# Nanobody substitutions against a putative DNA-binding transcriptional regulator

Target, a putative DNA-binding transcriptional regulator from Enterobacterales: MIAAWTGRDAGDTQMILHTHALLGEVLAFRLGRETILLRTGWTQFDAQKTEQIFEVITCHIDFILHGLSQRSLG

Starting nanobody, numbered sequentially like the target: EVQLVESGGGLVQAGGSLRLSCAASGRTFRIVVMGWFRQAPGKERTFVARIFIPSGSTYYADSVKGRFTISRDNAKNTVYLQMNSLKPEDTAIYYCAAFSFDLYTGLSTYWGQGTQVTVSS

Modelled complex:
């Protein structure tokens, strides 16, 4: 999934682990809702709160794609 | 669901230019990356270029860097690939792709049907 967008091999172990880590943080926001409410002080999830979570994960996607595209340095 | 429709392919002489378009429709507000891939005859599909939809940042495969430019039109959820200085080696079916994220359904990649680009010498 992510590997194709970087031009890297999808079977590369590092690409598999990066994909797994990204799926893990998506899952954490789905399953850890009570912890998120407690830590942020939010009383509920609404559209604006959901958009903030989307922006964070989107930012991580940008960082991961940028970093993996430049890992040829080693 | 997201649907992607490519257009702008065709026949062009080496050294010429083409501009490909890809229009996204459906649930497009969760698209985070759009880009182009290509498949030459007898070869596997390979990455060409991507654009990160929120920031507009771009990345190119080495083989097209300096010759191809990816851009977008946020008003229409359309991305473009400007292809200059075309070579016979650029002959391929060009596919538009979109990478989306939804908090409940996770990560998804969507593909267009492809548009043929043929560069004659």
């Amino acid at each position: 999934m992510i590997a194709a967008w970087t031009g890297r091999d999808a079977g590369d172990t590092q690409m598999i682990l990066h994909t797994h880590a990204l799926l893990g943080e998506v899952l954490a926001f789905r399953l850890g809702r009570e912890t998120i409410l407690l830590r942020t002080g939010w009383t509920q999830f609404d559209a604006q709160k959901t958009e903030q979570i989307f922006e964070v994960i989107t930012c991580h996607i940008d960082f991961i794609l940028h970093g993996l595209s430049q890992r040829s340095l080693g | 669901e997201v649907q992607l429709v490519e257009s702008g392919g065709g026949l062009v002489q080496a050294g010429g230019s083409l501009r490909l378009s890809c229009a996204a429709s459906g649930r497009t507000f969760r698209i985070v990356v759009m880009g182009w891939f290509r498949q030459a005859p007898g070869k596997e599909r390979t990455f060409v270029a991507r654009i990160f939809i929120p920031s507009g940042s771009t990345y190119y495969a080495d083989s097209v860097k300096g010759r191809f430019t990816i851009s977008r039109d946020n008003a229409k959820n359309t991305v473009y690939l400007q292809m200059n200085s075309l070579k016979p080696e650029d002959t391929a079916i060009y596919y538009c792709a979109a990478f989306s994220f939804d908090l409940y359904t996770g990560l998804s990649t969507y593909w267009g049907q492809g548009t043929q680009v043929t560069v004659s010498s």

All structures and binding effects here were computed rather than measured, so they may be mistaken.

## CDR2 and the CDR3 loop

The first mutant combined Phe52→Arg, Ser57→Val and Tyr59→Ile in CDR2 with Leu103→Ile in CDR3, and it ranked lower than the starting design. Phe52 had rested on the target's Thr58 and Asp62, Tyr59 on its Ser69 and Leu103 on its Ile53. The mutant could not be placed reliably, so the cause remained unclear.

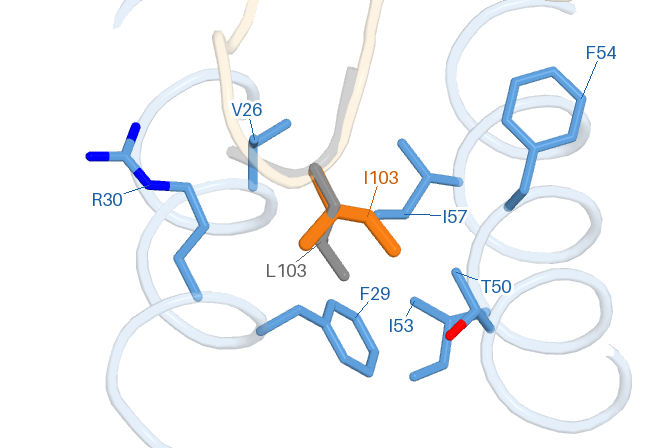
Leu103→Ile near the target's Phe29, Ile53 and Phe54, with the old side chain gray, the new one orange and target residues blue. Each close-up shows one of several predicted models, with close polar atoms joined by dashes; the description keeps to bonds found in a majority of the models.

Phe101→Asn in CDR3 was predicted to strengthen binding and became the running best. The phenyl ring had lain against the target's Val26, Phe54 and Ile57. Asparagine gave up Val26, reached Ile61 and hydrogen-bonded to Thr58 and the Phe54 backbone. Elsewhere, binder Phe47 met target Gly7, Leu107 picked up Val26, and Thr109 hydrogen-bonded to Trp5. Either the amide's bonds or this wider adjustment could have supplied the gain.

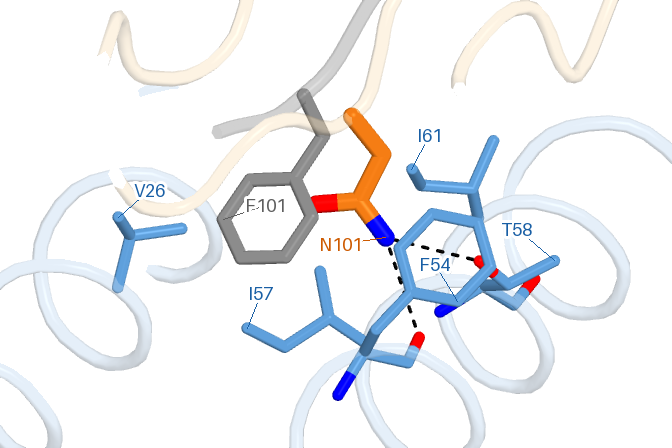
Phe101→Asn among the target's Val26, Phe54, Ile57, Thr58 and Ile61.

With Phe52→Tyr in CDR2, predicted binding was weaker. The ring stayed on the target's Thr58 and Asp62 and added a hydrogen bond to the Thr58 backbone, but binder Phe47 lost target Gly7. Accommodating the hydroxyl may have cost more than its bond returned.

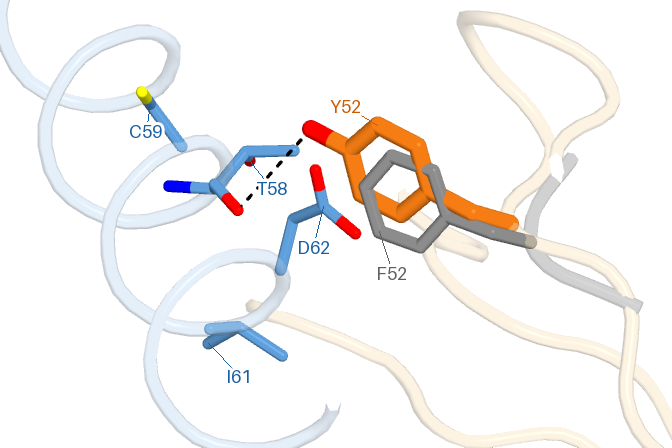
Phe52→Tyr beside the target's Thr58, Ile61 and Asp62.

Tyr59→Phe, also in CDR2, left the ranking essentially unchanged and was not kept. Both rings leaned on the target's Ser69, suggesting that the hydroxyl contributed little in this design.

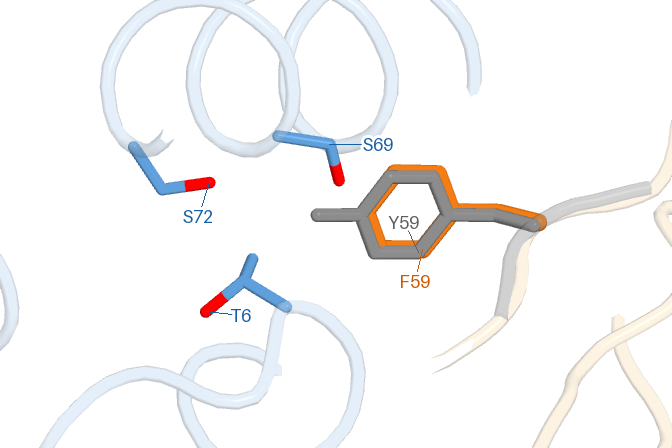
Tyr59→Phe near the target's Thr6 and Ser69.

## Around the target's Trp5 and Val26

A mutant carrying Gly35→Ile in CDR1 and Ala97→Thr, Ala98→Ile and Thr109→Tyr in CDR3 was expected to be a much weaker binder. Ala97 and Thr109 had contacted the target's Trp5, while Gly35 and Ala98 had skirted it. No dependable complex emerged. Enlarging all these residues together plausibly crowded the space for the indole.

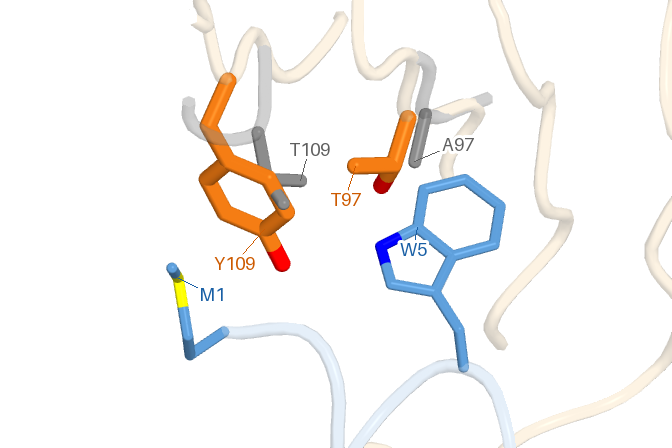
Thr109→Tyr and Ala97→Thr, laid onto the earlier design's pose, near the target's Met1 and Trp5.

Val32→Met and Met34→Trp in CDR1, Pro54→His in CDR2 and Leu107→Trp in CDR3 together ranked far lower. Val32 had fitted against the target's Thr58 and Ile61, and Leu107 against its Met1, Leu22 and Val26; the other positions were peripheral. Added bulk may have spoiled the fit, but the model was too uncertain to show where.

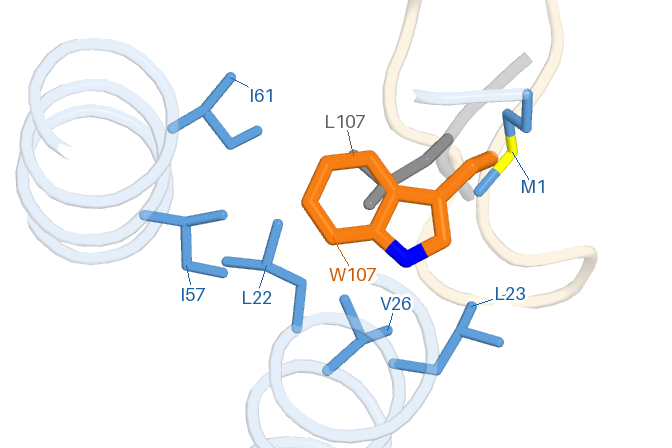
Leu107→Trp near the target's Met1, Leu22, Leu23 and Val26.

Pairing Tyr59→Trp with Asn101→Tyr made predicted binding stronger, and this mutant became the running best. The larger ring at 59 extended from the target's Ser69 to Gln70. Tyr101 traded the asparagine's hydrogen bonds for aromatic contact with the target's Val26, Phe54 and Ile57. Binder Leu103 also gained target Phe29, while Thr109 left Trp5. Broader surface coverage probably helped, though neither substitution was tested alone.

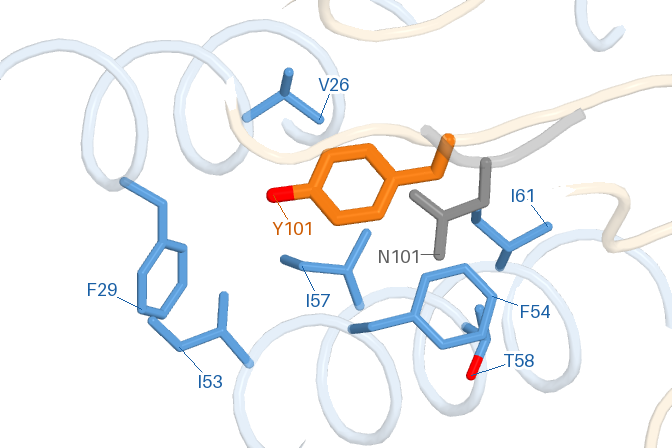
Asn101→Tyr among the target's Val26, Phe54, Ile57 and Thr58.

## The target's Asp62 and its hydrophobic patches

Ser57→Arg in CDR2 ranked about level with the running best and was not adopted. Serine had hardly reached the target's Asp62, whereas arginine formed a salt bridge with it and lay along His66. The cost of desolvating and ordering a long charged side chain may have offset those contacts.

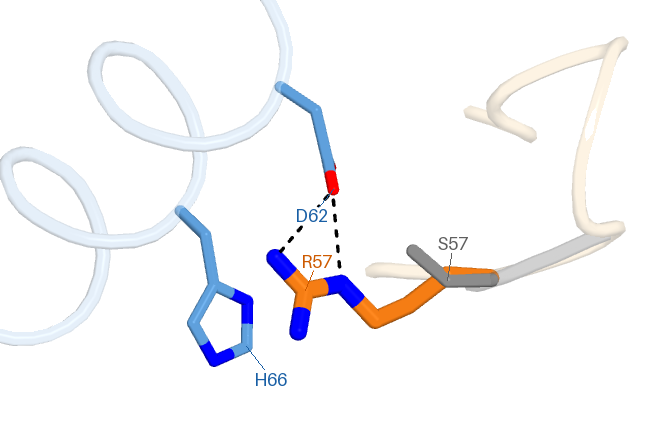
Ser57→Arg beside the target's Asp62 and His66.

Combining Arg50→Ile and Phe52→Arg in CDR2 with Ala97→Tyr and Tyr101→Leu in CDR3 was predicted to weaken binding sharply. Arg50 had hydrogen-bonded to the target's Ser69 and the backbones of Trp5 and Leu65, which isoleucine's side chain cannot do. The mutant also removed the rings at 52 and 101 and put a large one beside target Trp5. Without a trustworthy structure, these possible causes could not be separated.

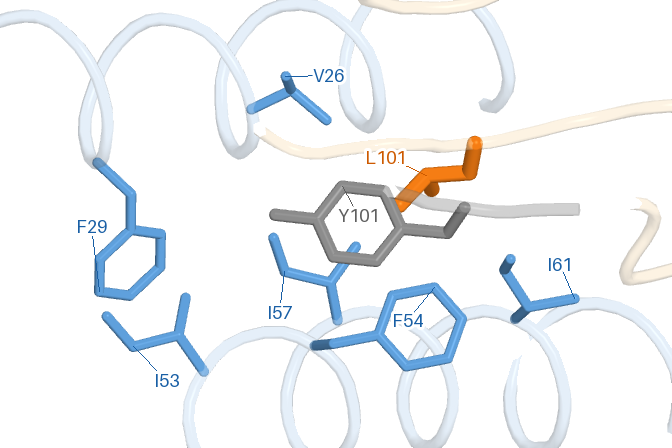
Tyr101→Leu among the target's Val26, Ile53, Phe54 and Ile57.

Ser57→Arg together with Leu107→Ile ranked far lower. Arg57 made the same contacts as when it was neutral alone, which pointed to Ile107. Leucine had touched the target's Met1, Leu22 and Val26; isoleucine touched Leu22 and Leu23. Binder Phe99 also lost target Met1, and Leu103 lost Thr50 and Ile53. Branching nearer the backbone may have displaced CDR3.

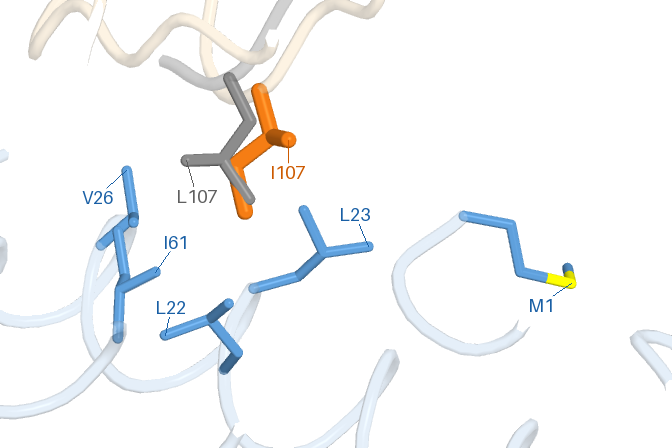
Leu107→Ile near the target's Met1, Leu22, Leu23 and Val26.

The mutant with Pro54→Leu and Ser57→Arg in CDR2 and Ala97→Ser and Phe99→Met in CDR3 was expected to be a stronger binder and became the running best. Where proline had made no lasting contact, leucine covered the target's Phe54, Glu55 and Thr58. Arg57 again paired with target Asp62, now joined by a hydrogen bond from binder Ser55, and Phe52 shifted from target Thr58 toward Ile61 and Leu65. Ser97 and Met99 both stayed on the target's Trp5, with Met99 exchanging Met1 and Ile61 for Ile2. A closer CDR2 fit was a plausible explanation, but the credit belonged to the combination.

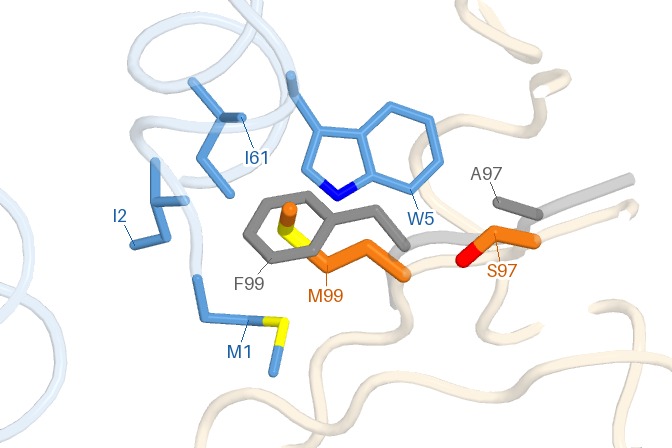
Phe99→Met and Ala97→Ser near the target's Met1, Ile2, Trp5 and Ile61.

## CDR3 and the flanking contacts

Predicted binding was much weaker with Gly106→Gln and Leu107→Tyr in CDR3. Glutamine closed in on the target's Val26, and tyrosine added Leu23 and Ile61 to leucine's contacts with Ile2 and Val26. However, binder Tyr101 lost target Ile53, and Leu103 lost Phe29 and Arg33. The extra bulk, or the loss of glycine's flexibility, may have levered the loop away.

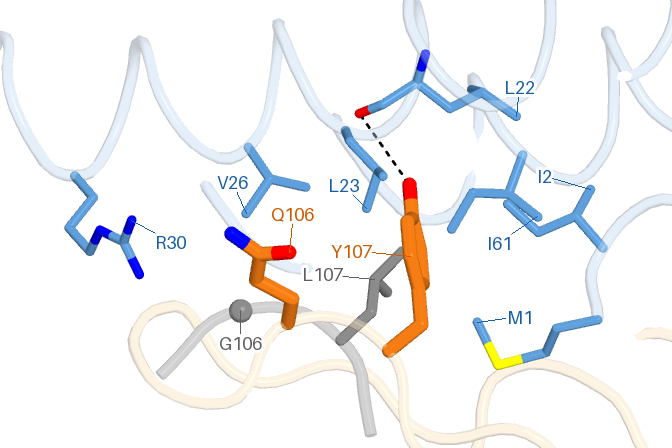
Leu107→Tyr and Gly106→Gln near the target's Ile2, Leu23, Val26 and Ile61.

Gly35→Thr in CDR1, with Met99→Asn, Leu103→Ile and Leu107→Ile in CDR3, ranked far lower. Met99 had covered the target's Ile2 and Trp5, Leu103 its Phe29, Arg33, Phe45 and Ile53, and Leu107 its Ile2 and Val26. The binding mode was unresolved, although Ile107 had already been implicated and a polar Asn99 seemed ill suited to nonpolar neighbours.

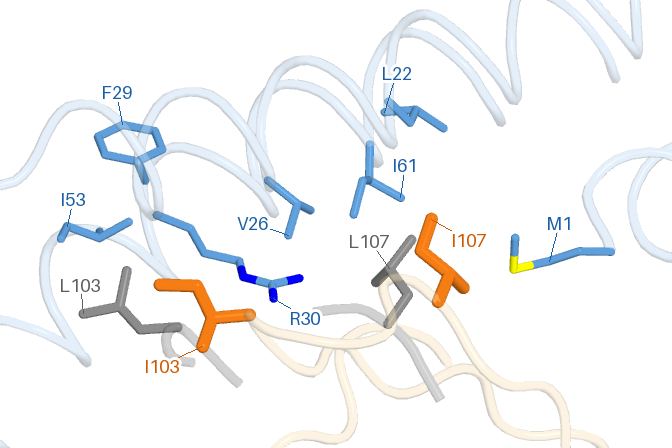
Leu103→Ile and Leu107→Ile near the target's Leu22, Val26, Phe29 and Ile53.

The combination of Val32→Thr, Trp59→Glu, Ser97→Asp and Met99→Phe was predicted to weaken binding greatly. Val32 had rested on the target's Phe54, Thr58 and Ile61, Trp59 on its His66, Ser69 and Gln70, and Ser97 and Met99 on its Trp5. No credible arrangement was found. Burying a carboxylate beside Trp5 and removing the ring at 59 were both possible penalties.

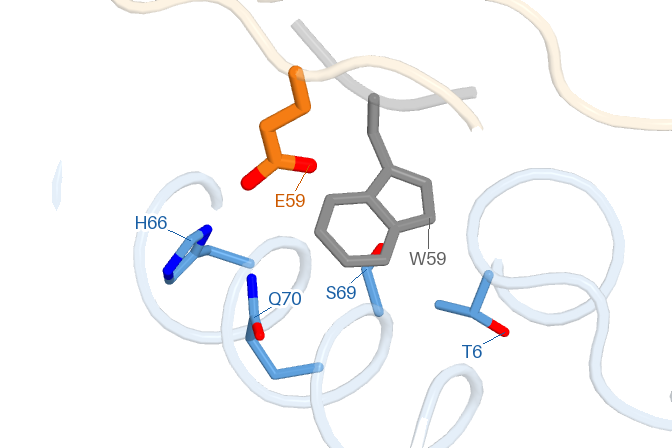
Trp59→Glu near the target's His66, Ser69 and Gln70.

Arg57→Leu in CDR2 with Thr105→Ala in CDR3 ranked lower. Leucine could not keep the salt bridge and only grazed the target's Asp62 and His66, while position 105 remained marginal near target Arg30. Binder Phe47 also lost target Gly7. Arginine may have mattered more in this background than when first added, though it was not isolated here.

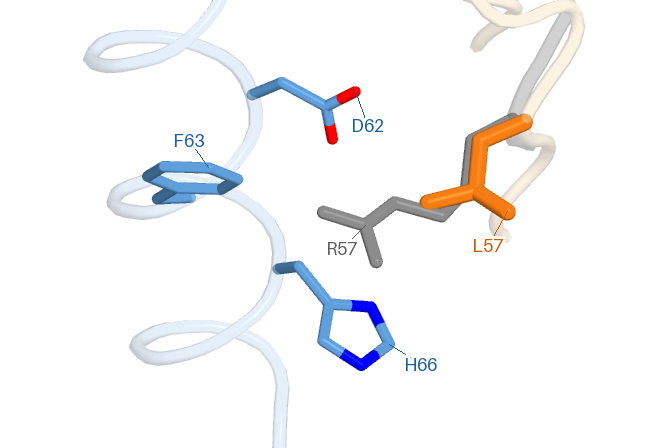
Arg57→Leu beside the target's Asp62 and His66.

Predicted binding was about the same after Ser97→Ala, Ala98→Phe, Thr105→Arg and Thr109→Ile in CDR3, so the running best stayed. Alanine contacted the target's Trp5 as serine had, and Ile109 loosened threonine's contact with target Met1. Phe98 and Arg105 scarcely engaged the target, which probably explained why their size was tolerated.

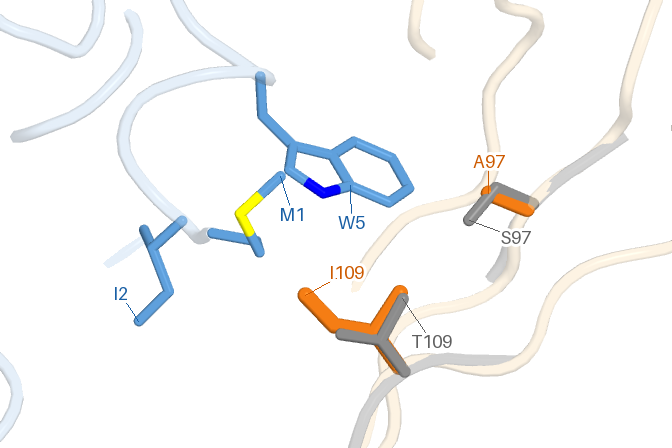
Thr109→Ile and Ser97→Ala near the target's Met1, Ile2 and Trp5.

## CDR2 along the target's Leu65 and Ser69

Arg50→Tyr was expected to give a weaker binder. Tyrosine still touched the target's Trp5 and hydrogen-bonded to Ser69 and the Leu65 backbone, but lost the bond to the Trp5 backbone and the nonpolar contact with Leu65. Arginine's flexible stem and multiple donors appeared better able to span these sites.

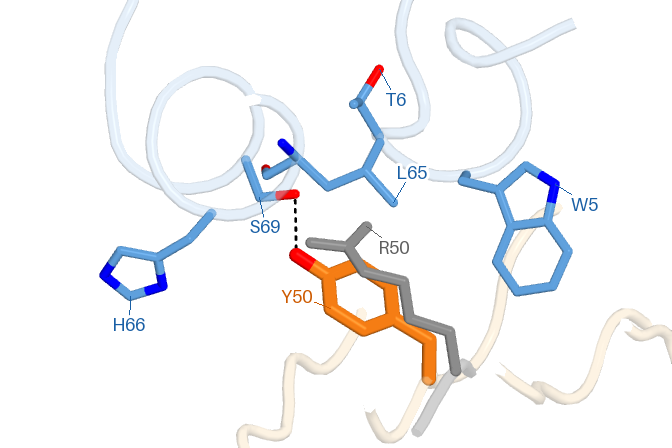
Arg50→Tyr among the target's Trp5, Leu65 and Ser69.

A mutant with Val32→Ala, Phe52→Ile, Trp59→Tyr and Ser97→Ala ranked lower. Ala32 no longer reached the target's Ile61, and Ile52 kept Asp62 but lost Ile61 and Leu65. Tyr59 hydrogen-bonded to the target's Ser69 backbone while giving up His66 and Gln70, and Ala97 stayed on Trp5. The smaller side chains probably left this helix less well covered.

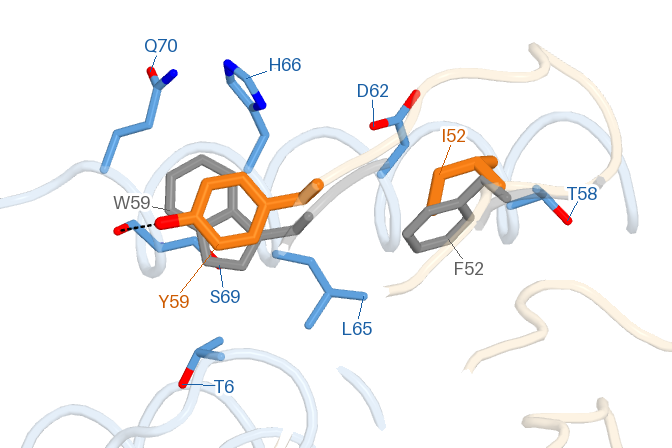
Trp59→Tyr and Phe52→Ile near the target's Asp62, Leu65, His66, Ser69 and Gln70.

## What the predictions favored

The best design overall carried Pro54→Leu, Ser57→Arg, Tyr59→Trp, Ala97→Ser, Phe99→Met and Phe101→Tyr. It ranked far higher than the start, with a confidently modelled interface.

Its sequence: EVQLVESGGGLVQAGGSLRLSCAASGRTFRIVVMGWFRQAPGKERTFVARIFILSGRTWYADSVKGRFTISRDNAKNTVYLQMNSLKPEDTAIYYCSAMSYDLYTGLSTYWGQGTQVTVSS

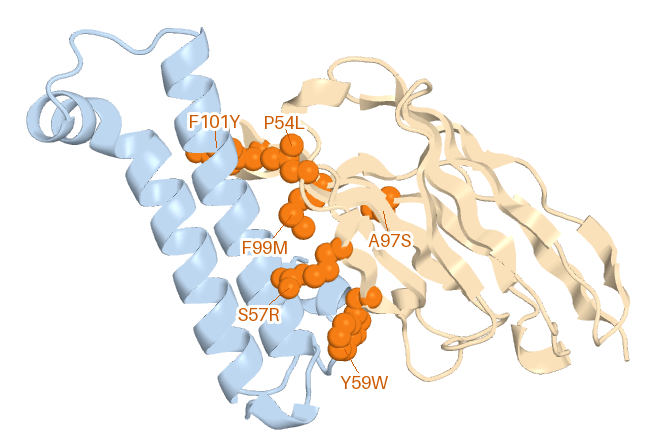
The whole final complex, with the target pale blue, the binder pale orange and side chains that differ from the start as orange spheres.

At the target's Trp5, the predictions favored a mostly nonpolar enclosure of binder Val33, Phe37, Phe47 and Met99, with a small alanine or serine at 97. Arg50 tied this site to the target's Leu65 and Ser69.

Along the target helix from Phe54 to Ser69, they favored nonpolar coverage by binder Val32, Phe52 and Leu54, a large ring at 59, and Ser55 and Arg57 facing target Asp62. Over the target's Val26, Phe29, Ile53 and Ile57, they favored Tyr101 with leucines at 103 and 107. Several of these preferences rested on combined substitutions.

The choices to avoid were tyrosine at binder position 50 or 52 and, on evidence from combinations, isoleucine or large rings at 107 and bulk or charge at 97. Positions 98 and 105 appeared permissive. An added hydrogen bond or salt bridge did not by itself ensure stronger predicted binding, and new contacts were a poor trade when neighbouring residues lost theirs.